# Side-chain requirements of a minibinder against ApaG

An arginine stood out at the binding site on ApaG from *Pseudomonas paraeruginosa*, placing a positive charge near aromatic side chains and a loop rich in glycine and valine.

Target sequence: MSDTQHQVNVRVDTRYLPEQSAPEQNRFAFAYTVTIENRGEVSAQLLSRHWIITDGDGRTQEVRGAGVVGEQPLIAPGAQHTYTSGTVLATRVGSMRGSYQMLGSDGVAFDAAIPVFRLAVPGALH

Starting minibinder: NDPEFDIPYSPAILLALKKLAKGLSVTIKKDGDKITVTFAKKDAKKGREVMEKVAKEHRVFYLA

The two are predicted to dock like this:
Amino acid sequence: MSDTQHQVNVRVDTRYLPEQSAPEQNRFAFAYTVTIENRGEVSAQLLSRHWIITDGDGRTQEVRGAGVVGEQPLIAPGAQHTYTSGTVLATRVGSMRGSYQMLGSDGVAFDAAIPVFRLAVPGALH
Amino acid sequence: NDPEFDIPYSPAILLALKKLAKGLSVTIKKDGDKITVTFAKKDAKKGREVMEKVAKEHRVFYLA
């Protein structure tokens, strides 16, 4: 149950990007800033990402890819890595969740969960 | 490891990437609504500079 070696915390801050959006064309752009903190006892390298993006109509997309923004950071115990990325929804609200595929310096592969977070145009209902 | 960036596809973004990455060891792969750009390790710094310039000029974020 408790795996003190491999503990990676993921925190996400979001913001709506009105200048990159076109509401009349159902384009709602958001930035998300991800902070990945290694709370474990071994260094952990982020190898890849997996996102599940759900819009307000229940349509889901999956995104997979190597690294994050040109990096596969090796995150030492107690250290963190932060990056900013973006996405476009066809609805004023939606959500994202997923995981990072990590490799510990001890050779153990594990996933770091990305807890579900909301994307919403300010003032959007529901 | 060779740095890899994902960015939204548009004809303008693709053209800008080809122009600005001229002379670098790069693979540019279009897959529907996205472009995956991979630079050889030796070009990692210049490749990042290219990607940052393209993302800023075209007002898009990386898909990461």

All complexes were predicted, and effects on binding were estimated from their computed interfaces rather than measured.

In the starting model, the target's Arg49 formed a salt bridge with Asp6 of the binder's first strand, which ran past target Val69 and Gly70. The binder's second helix reached target Glu71, while its C-terminal loop lay against target Ser85 and Gly86. Each mutant was compared with its parent, the best design up to that point.

## 1. R59L, F61V and Y62S

With R59L, F61V and Y62S in the C-terminal loop, predicted affinity decreased sharply. Binder Phe61 had rested on target Leu17, Ala31, Thr84 and Ser85, and Tyr62 on Val69, whereas Arg59 only grazed Gln20. The mutant could not be placed reliably. Losing both rings was a plausible cause, although no substitution was isolated.

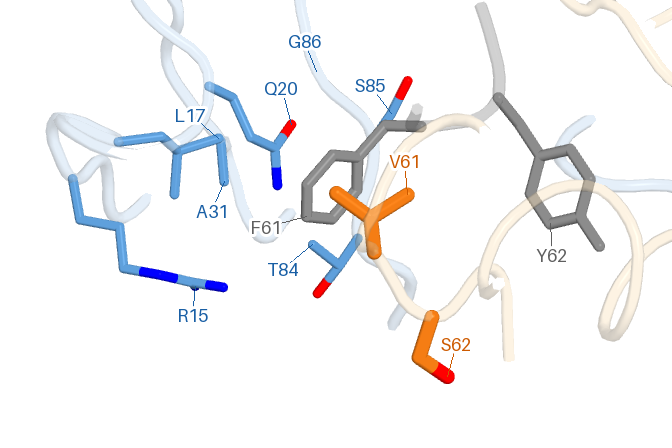
F61V and Y62S are overlaid on the parent's pose near target Leu17, Ala31 and Ser85, with old side chains gray, new ones orange and target residues blue. Each close-up shows one of several predicted models, with close polar atoms joined by dashes; only those that persist from model to model count as bonds in the text.

## 2. E4R, R48Y and L63I

The mutant carrying E4R, R48Y and L63I was expected to be a much weaker binder. In the parent, helical Arg48 paired with target Glu71 and hydrogen-bonded to the Val69 backbone, while the backbones of binder Glu4 and Leu63 bonded to target Gly70 and Arg49, respectively. No dependable complex emerged to show which change mattered.

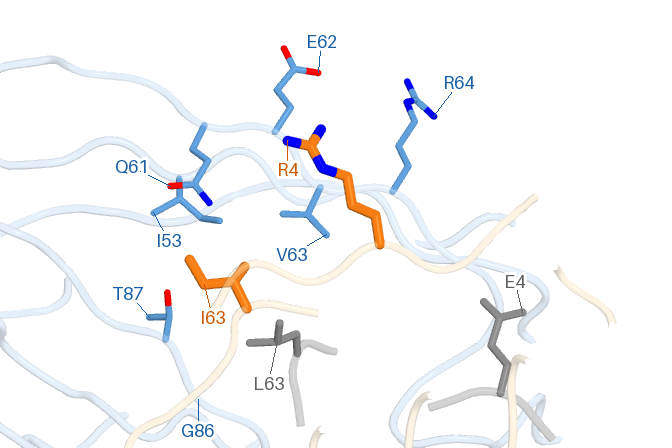
L63I and E4R are shown with target Ile53, Val63, Arg64 and Gly86.

## 3. A64E

A64E, at the binder's C-terminus, greatly decreased predicted affinity. The alanine had fitted against target Arg49 and Val68, its backbone bonding to Trp51, Tyr83 and Ser85. Glutamate offered a charge complementary to the arginine, yet the mutant's placement was uncertain; the side chain may have been too long for this niche.

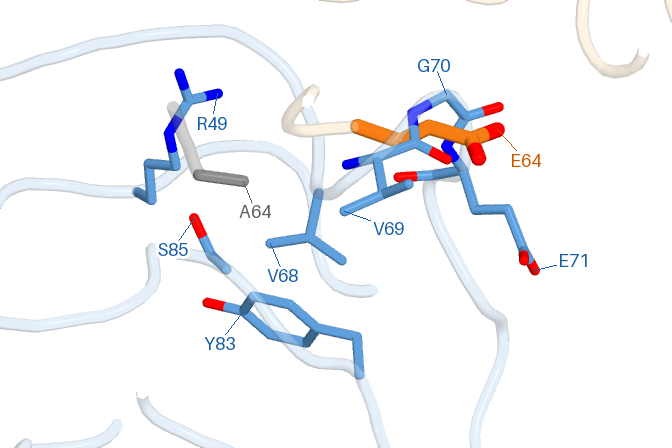
A64E is overlaid on the parent's pose among target Arg49, Val68, Tyr83 and Ser85.

## 4. Y62N

A far weaker binder was expected from Y62N. The loop tyrosine had covered target Val69 while its backbone bonded to Ser85 and Gly86. With asparagine, no convincing arrangement was found, suggesting that a small polar side chain could not replace the ring's packing.

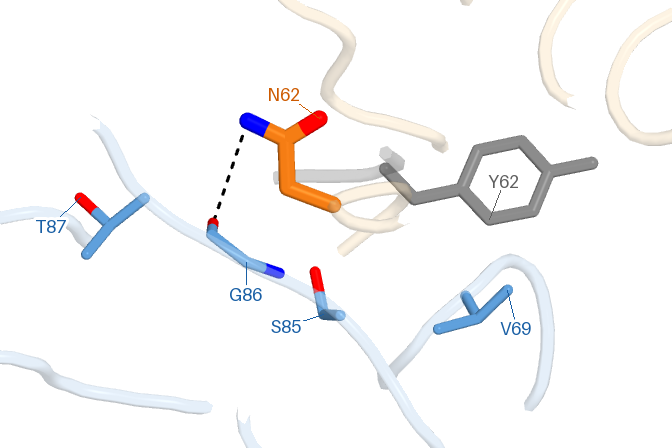
Y62N is shown beside target Val69, Ser85 and Gly86.

## 5. Y62F

Y62F increased predicted affinity and was carried forward. Phenylalanine preserved the contact with target Val69 and the backbone bonds to Ser85 and Gly86, and binder Ala64 gained packing against target Tyr83. The hydroxyl thus appeared dispensable, with a wholly nonpolar ring perhaps better suited to the valine.

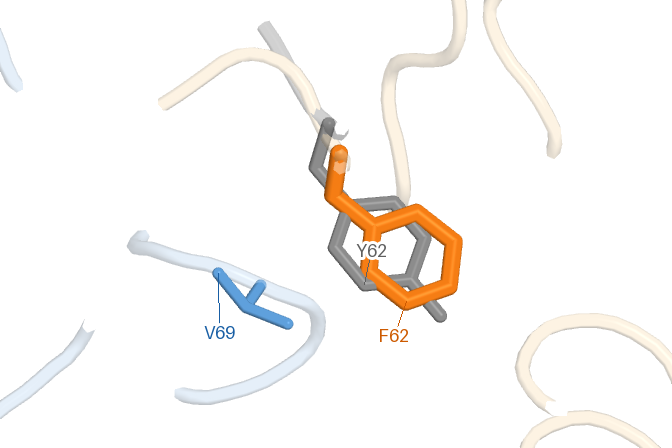
Y62F is shown against target Val69.

## 6. N1L

Predicted affinity decreased with N1L, at the binder's N-terminus. Asparagine and leucine alike only brushed target Gln72, and binder Phe61 gained a contact with target Gly86. These contacts did not explain the decline.

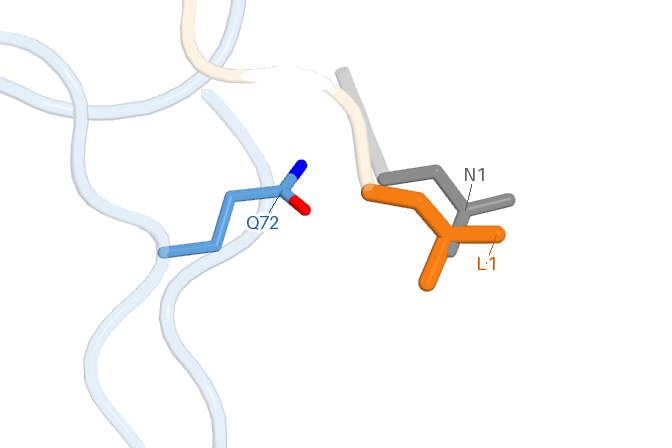
N1L is shown near target Gln72.

## 7. N1Q, F61L and A64D

Combining N1Q, F61L and A64D gave a mutant expected to be a stronger binder, and it became the parent. Binder Gln1 remained peripheral, while Leu61 kept target Ala31 and Ser85, gave up Leu17 and Thr84, and added Gly86. Binder Asp64 retained the terminal backbone bonds, formed a salt bridge with target Arg49 and hydrogen-bonded to the Val69 backbone. It also took over Leu63's backbone bond to that arginine. In the first strand, Pro3 gained target Glu71 and Gln72, and Glu4 a backbone bond to target Ala66.

Aspartate, being shorter than glutamate, may have fitted its charge where A64E could not, although the gain could not be assigned to one substitution.

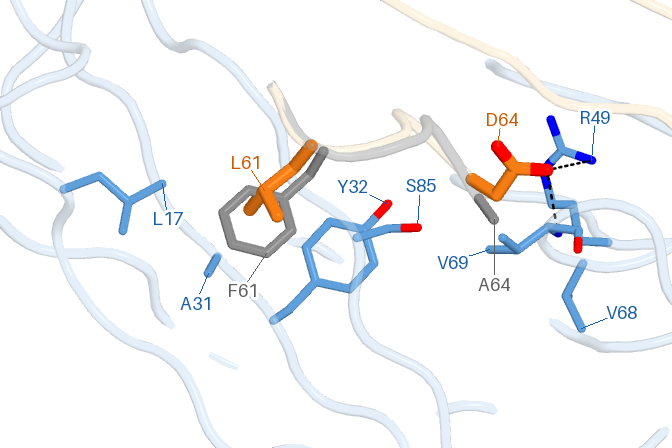
A64D and F61L are shown with target Leu17, Ala31, Arg49 and Val69.

## 8. E4G and D6H

E4G and D6H, both in the first strand, brought a large decrease in predicted affinity. Binder Gly4 kept the backbone bond to target Gly70 but lost Ala66. His6 still touched and hydrogen-bonded to target Arg49, without the salt bridge. A more flexible strand, the missing charge or both could have been responsible.

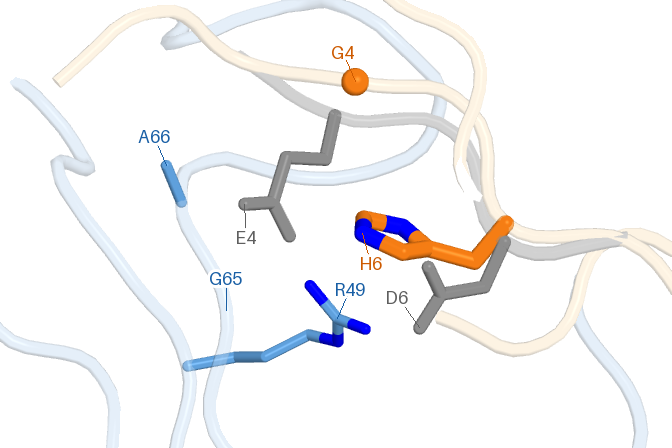
E4G and D6H are shown with target Arg49, Gly65 and Ala66.

## 9. F5I

The F5I mutant was expected to be a weaker binder. Isoleucine still lay on target Val69 and Gly70, and binder Arg48 gained contact with that glycine. However, Pro3 lost target Glu71 and Gln72, and Glu4 its packing on target Ala66, suggesting that the branched side chain seated the strand less well.

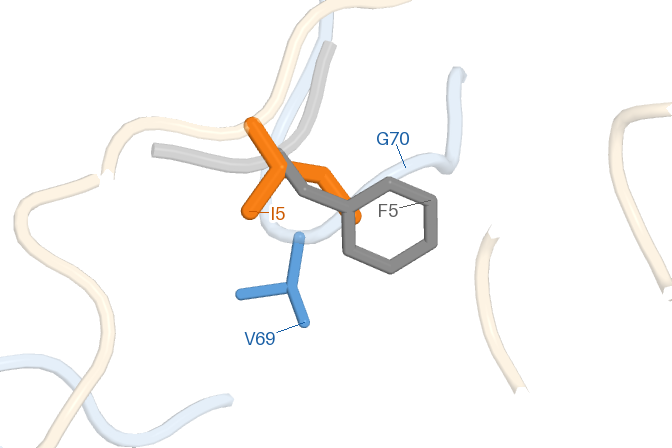
F5I is shown against target Val69 and Gly70.

## 10. F5K and R48Y

When F5K was paired with R48Y, predicted affinity decreased steeply. The parent's Phe5 had covered target Val69 and Gly70, with Arg48 engaging target Glu71 alongside. No reliable binding mode remained. Putting a charge on a nonpolar patch and removing a salt bridge were both plausible costs.

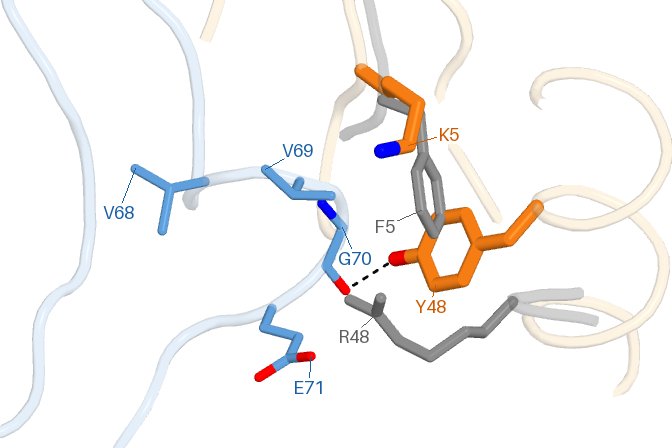
R48Y and F5K are shown near target Val69, Gly70 and Glu71.

## 11. E4W and F62H

E4W with F62H was expected to make a much weaker binder. The binder shifted: His62 left target Val69, Ser85 and Gly86, hydrogen-bonding instead to Tyr32 and settling among target Trp51, Ile53, Val63, Thr87 and Met96. Binder Trp4 spread over target Ser48, Arg64, Gly65 and Ala66 but lost the bond to Gly70. The new contacts apparently did not compensate for the original backbone pairing.

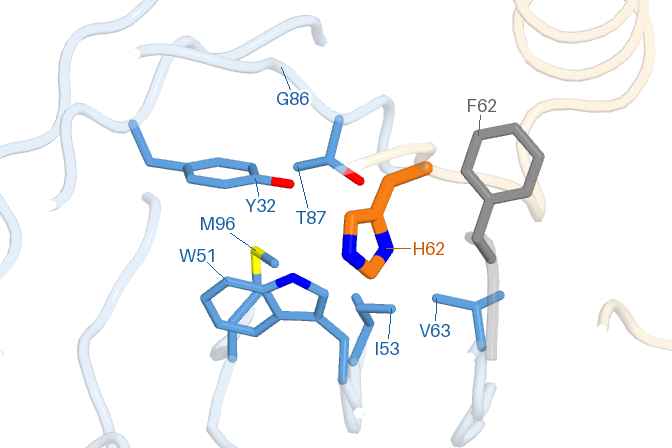
F62H is shown near target Tyr32, Trp51 and Ile53, with the parent overlaid on the new pose.

## 12. F62L

F62L alone greatly decreased predicted affinity. Leucine still reached target Val69 and Ser85 but lost the backbone bond to Gly86, and the binder's first strand lost contacts with target Ala66, Glu71 and Gln72. Gains elsewhere, including binder Asp64 with target Tyr32, did not offset this. A flat ring seemed to position the loop better than an aliphatic group.

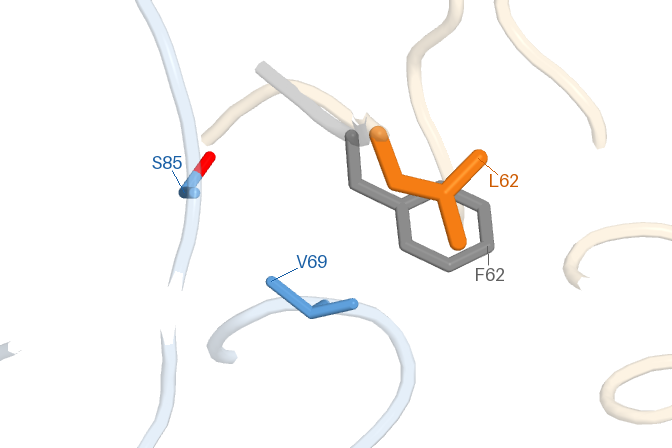
F62L is shown beside target Val69 and Ser85.

## 13. D2M, P3K and R48L

Together, D2M, P3K and R48L were expected to yield a far weaker binder. Binder position 2 had scarcely met the target, and Lys3 kept target Gly70 while losing Glu71 and Gln72. Glu4 lost its backbone pairing with target Ala66. Leu48 made no lasting contact, so forfeiting the arginine's bonds to target Val69 and Glu71 was a possible, unisolated cause.

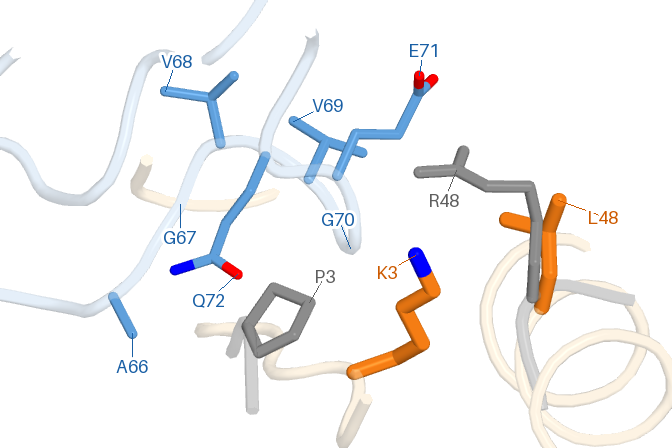
P3K and R48L are shown along the target segment from Ala66 to Gln72.

## 14. F5N

A large decrease in predicted affinity followed F5N. The strand lost the ring that had lain over target Val69 and Gly70, and the complex could not be modelled with confidence. Given the milder cost of isoleucine, this position appeared to need nonpolar bulk.

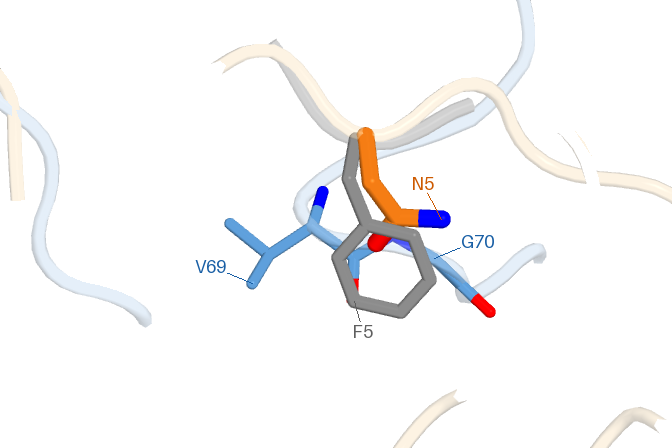
F5N is overlaid on the parent's pose beside target Val69 and Gly70.

## 15. P3A and E52K

With P3A and E52K, predicted affinity increased, and both were retained. Binder Ala3 touched only target Gly70, so proline's contacts with Glu71 and Gln72 seemed dispensable. Position 52, in the second helix, had no persistent target contact before or after. Binder Glu4 now bonded to the target's Ala66 backbone through its side chain, and Arg48 to the Gly70 backbone, without its former salt bridge. The contacts did not explain the gain, and neither substitution was tested alone.

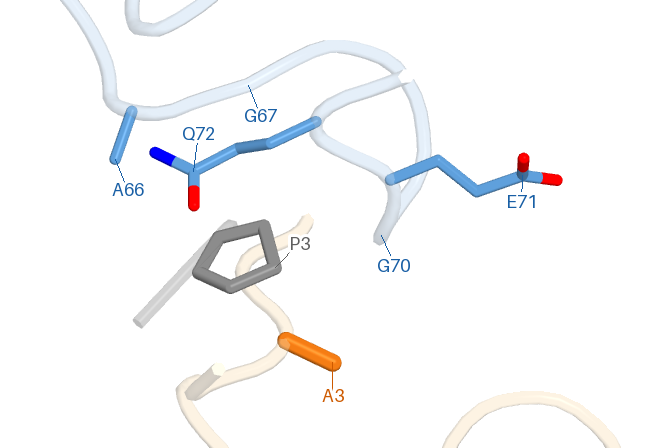
P3A is shown with target Gly70, Glu71 and Gln72.

## 16. R48S, L61D and F62L

The mutant bearing R48S, L61D and F62L was expected to be a much weaker binder. Binder Ser48 lost the bond to target Gly70, Asp61 kept only target Ser85, and Leu62 no longer rested on target Val69. New contacts, including a salt bridge from binder Arg59 to target Glu19, apparently could not offset these combined losses.

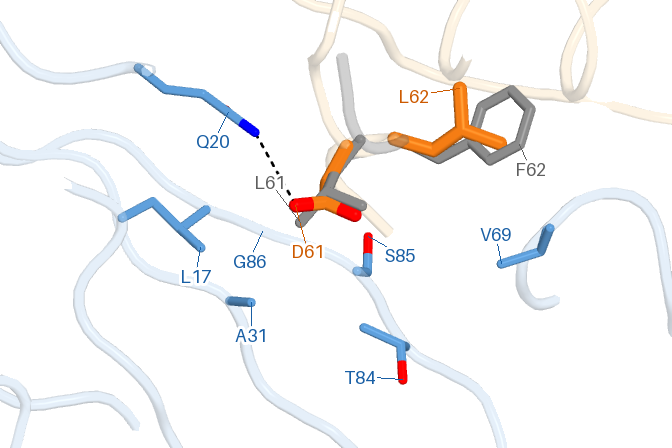
L61D and F62L are shown with target Ala31, Val69, Ser85 and Gly86.

## 17. E4R

E4R by itself sharply decreased predicted affinity. The strand glutamate had bonded to target Ala66 and Gly70, whereas arginine merely skimmed target Arg64 and Gly70. Binder Arg59, Leu61 and Asp64 also lost contacts. Repulsion from the target's nearby arginines may have unsettled the interface.

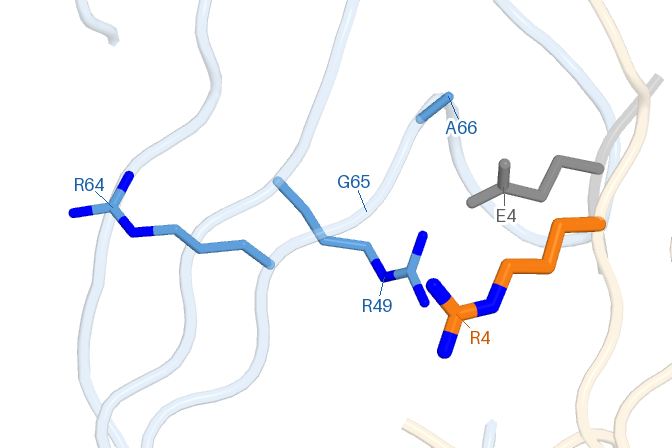
E4R is shown near target Arg49, Arg64 and Ala66.

## The resulting design

The best design was mutant 15, which carried N1Q, P3A, E52K, F61L, Y62F and A64D. Its interface was confidently modelled, and it was expected to be a far stronger binder than the starting design.

Final minibinder: QDAEFDIPYSPAILLALKKLAKGLSVTIKKDGDKITVTFAKKDAKKGREVMKKVAKEHRVLFLD

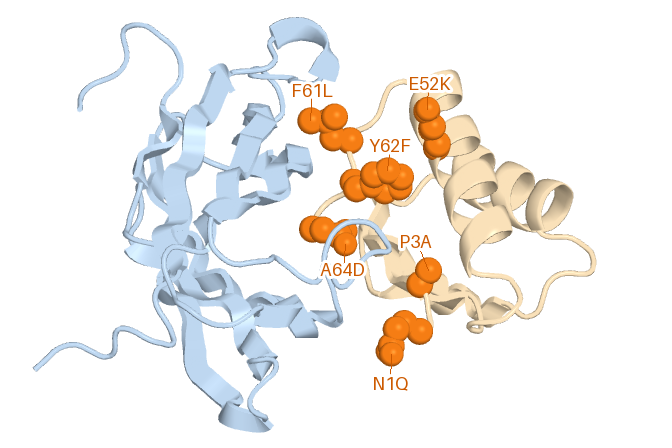
The final complex is shown with the target pale blue, the binder pale orange and side chains that differ from the start as orange spheres.

The predictions favored phenylalanines at binder positions 5 and 62, both against target Val69, supported by backbone pairing with target Gly70 and Gly86. They also favored acidic binder residues: Glu4 beside target Ala66, and Asp6 and Asp64 at target Arg49. A nonpolar residue at binder position 61 and arginine at 48 completed the preferred interface, although the evidence for these, as for both aspartates, came from combined substitutions.

The predictions disfavored aliphatic or polar replacements for either phenylalanine, arginine at position 4, leucine at position 1 and glutamate at position 64, where side-chain length appeared to matter alongside charge.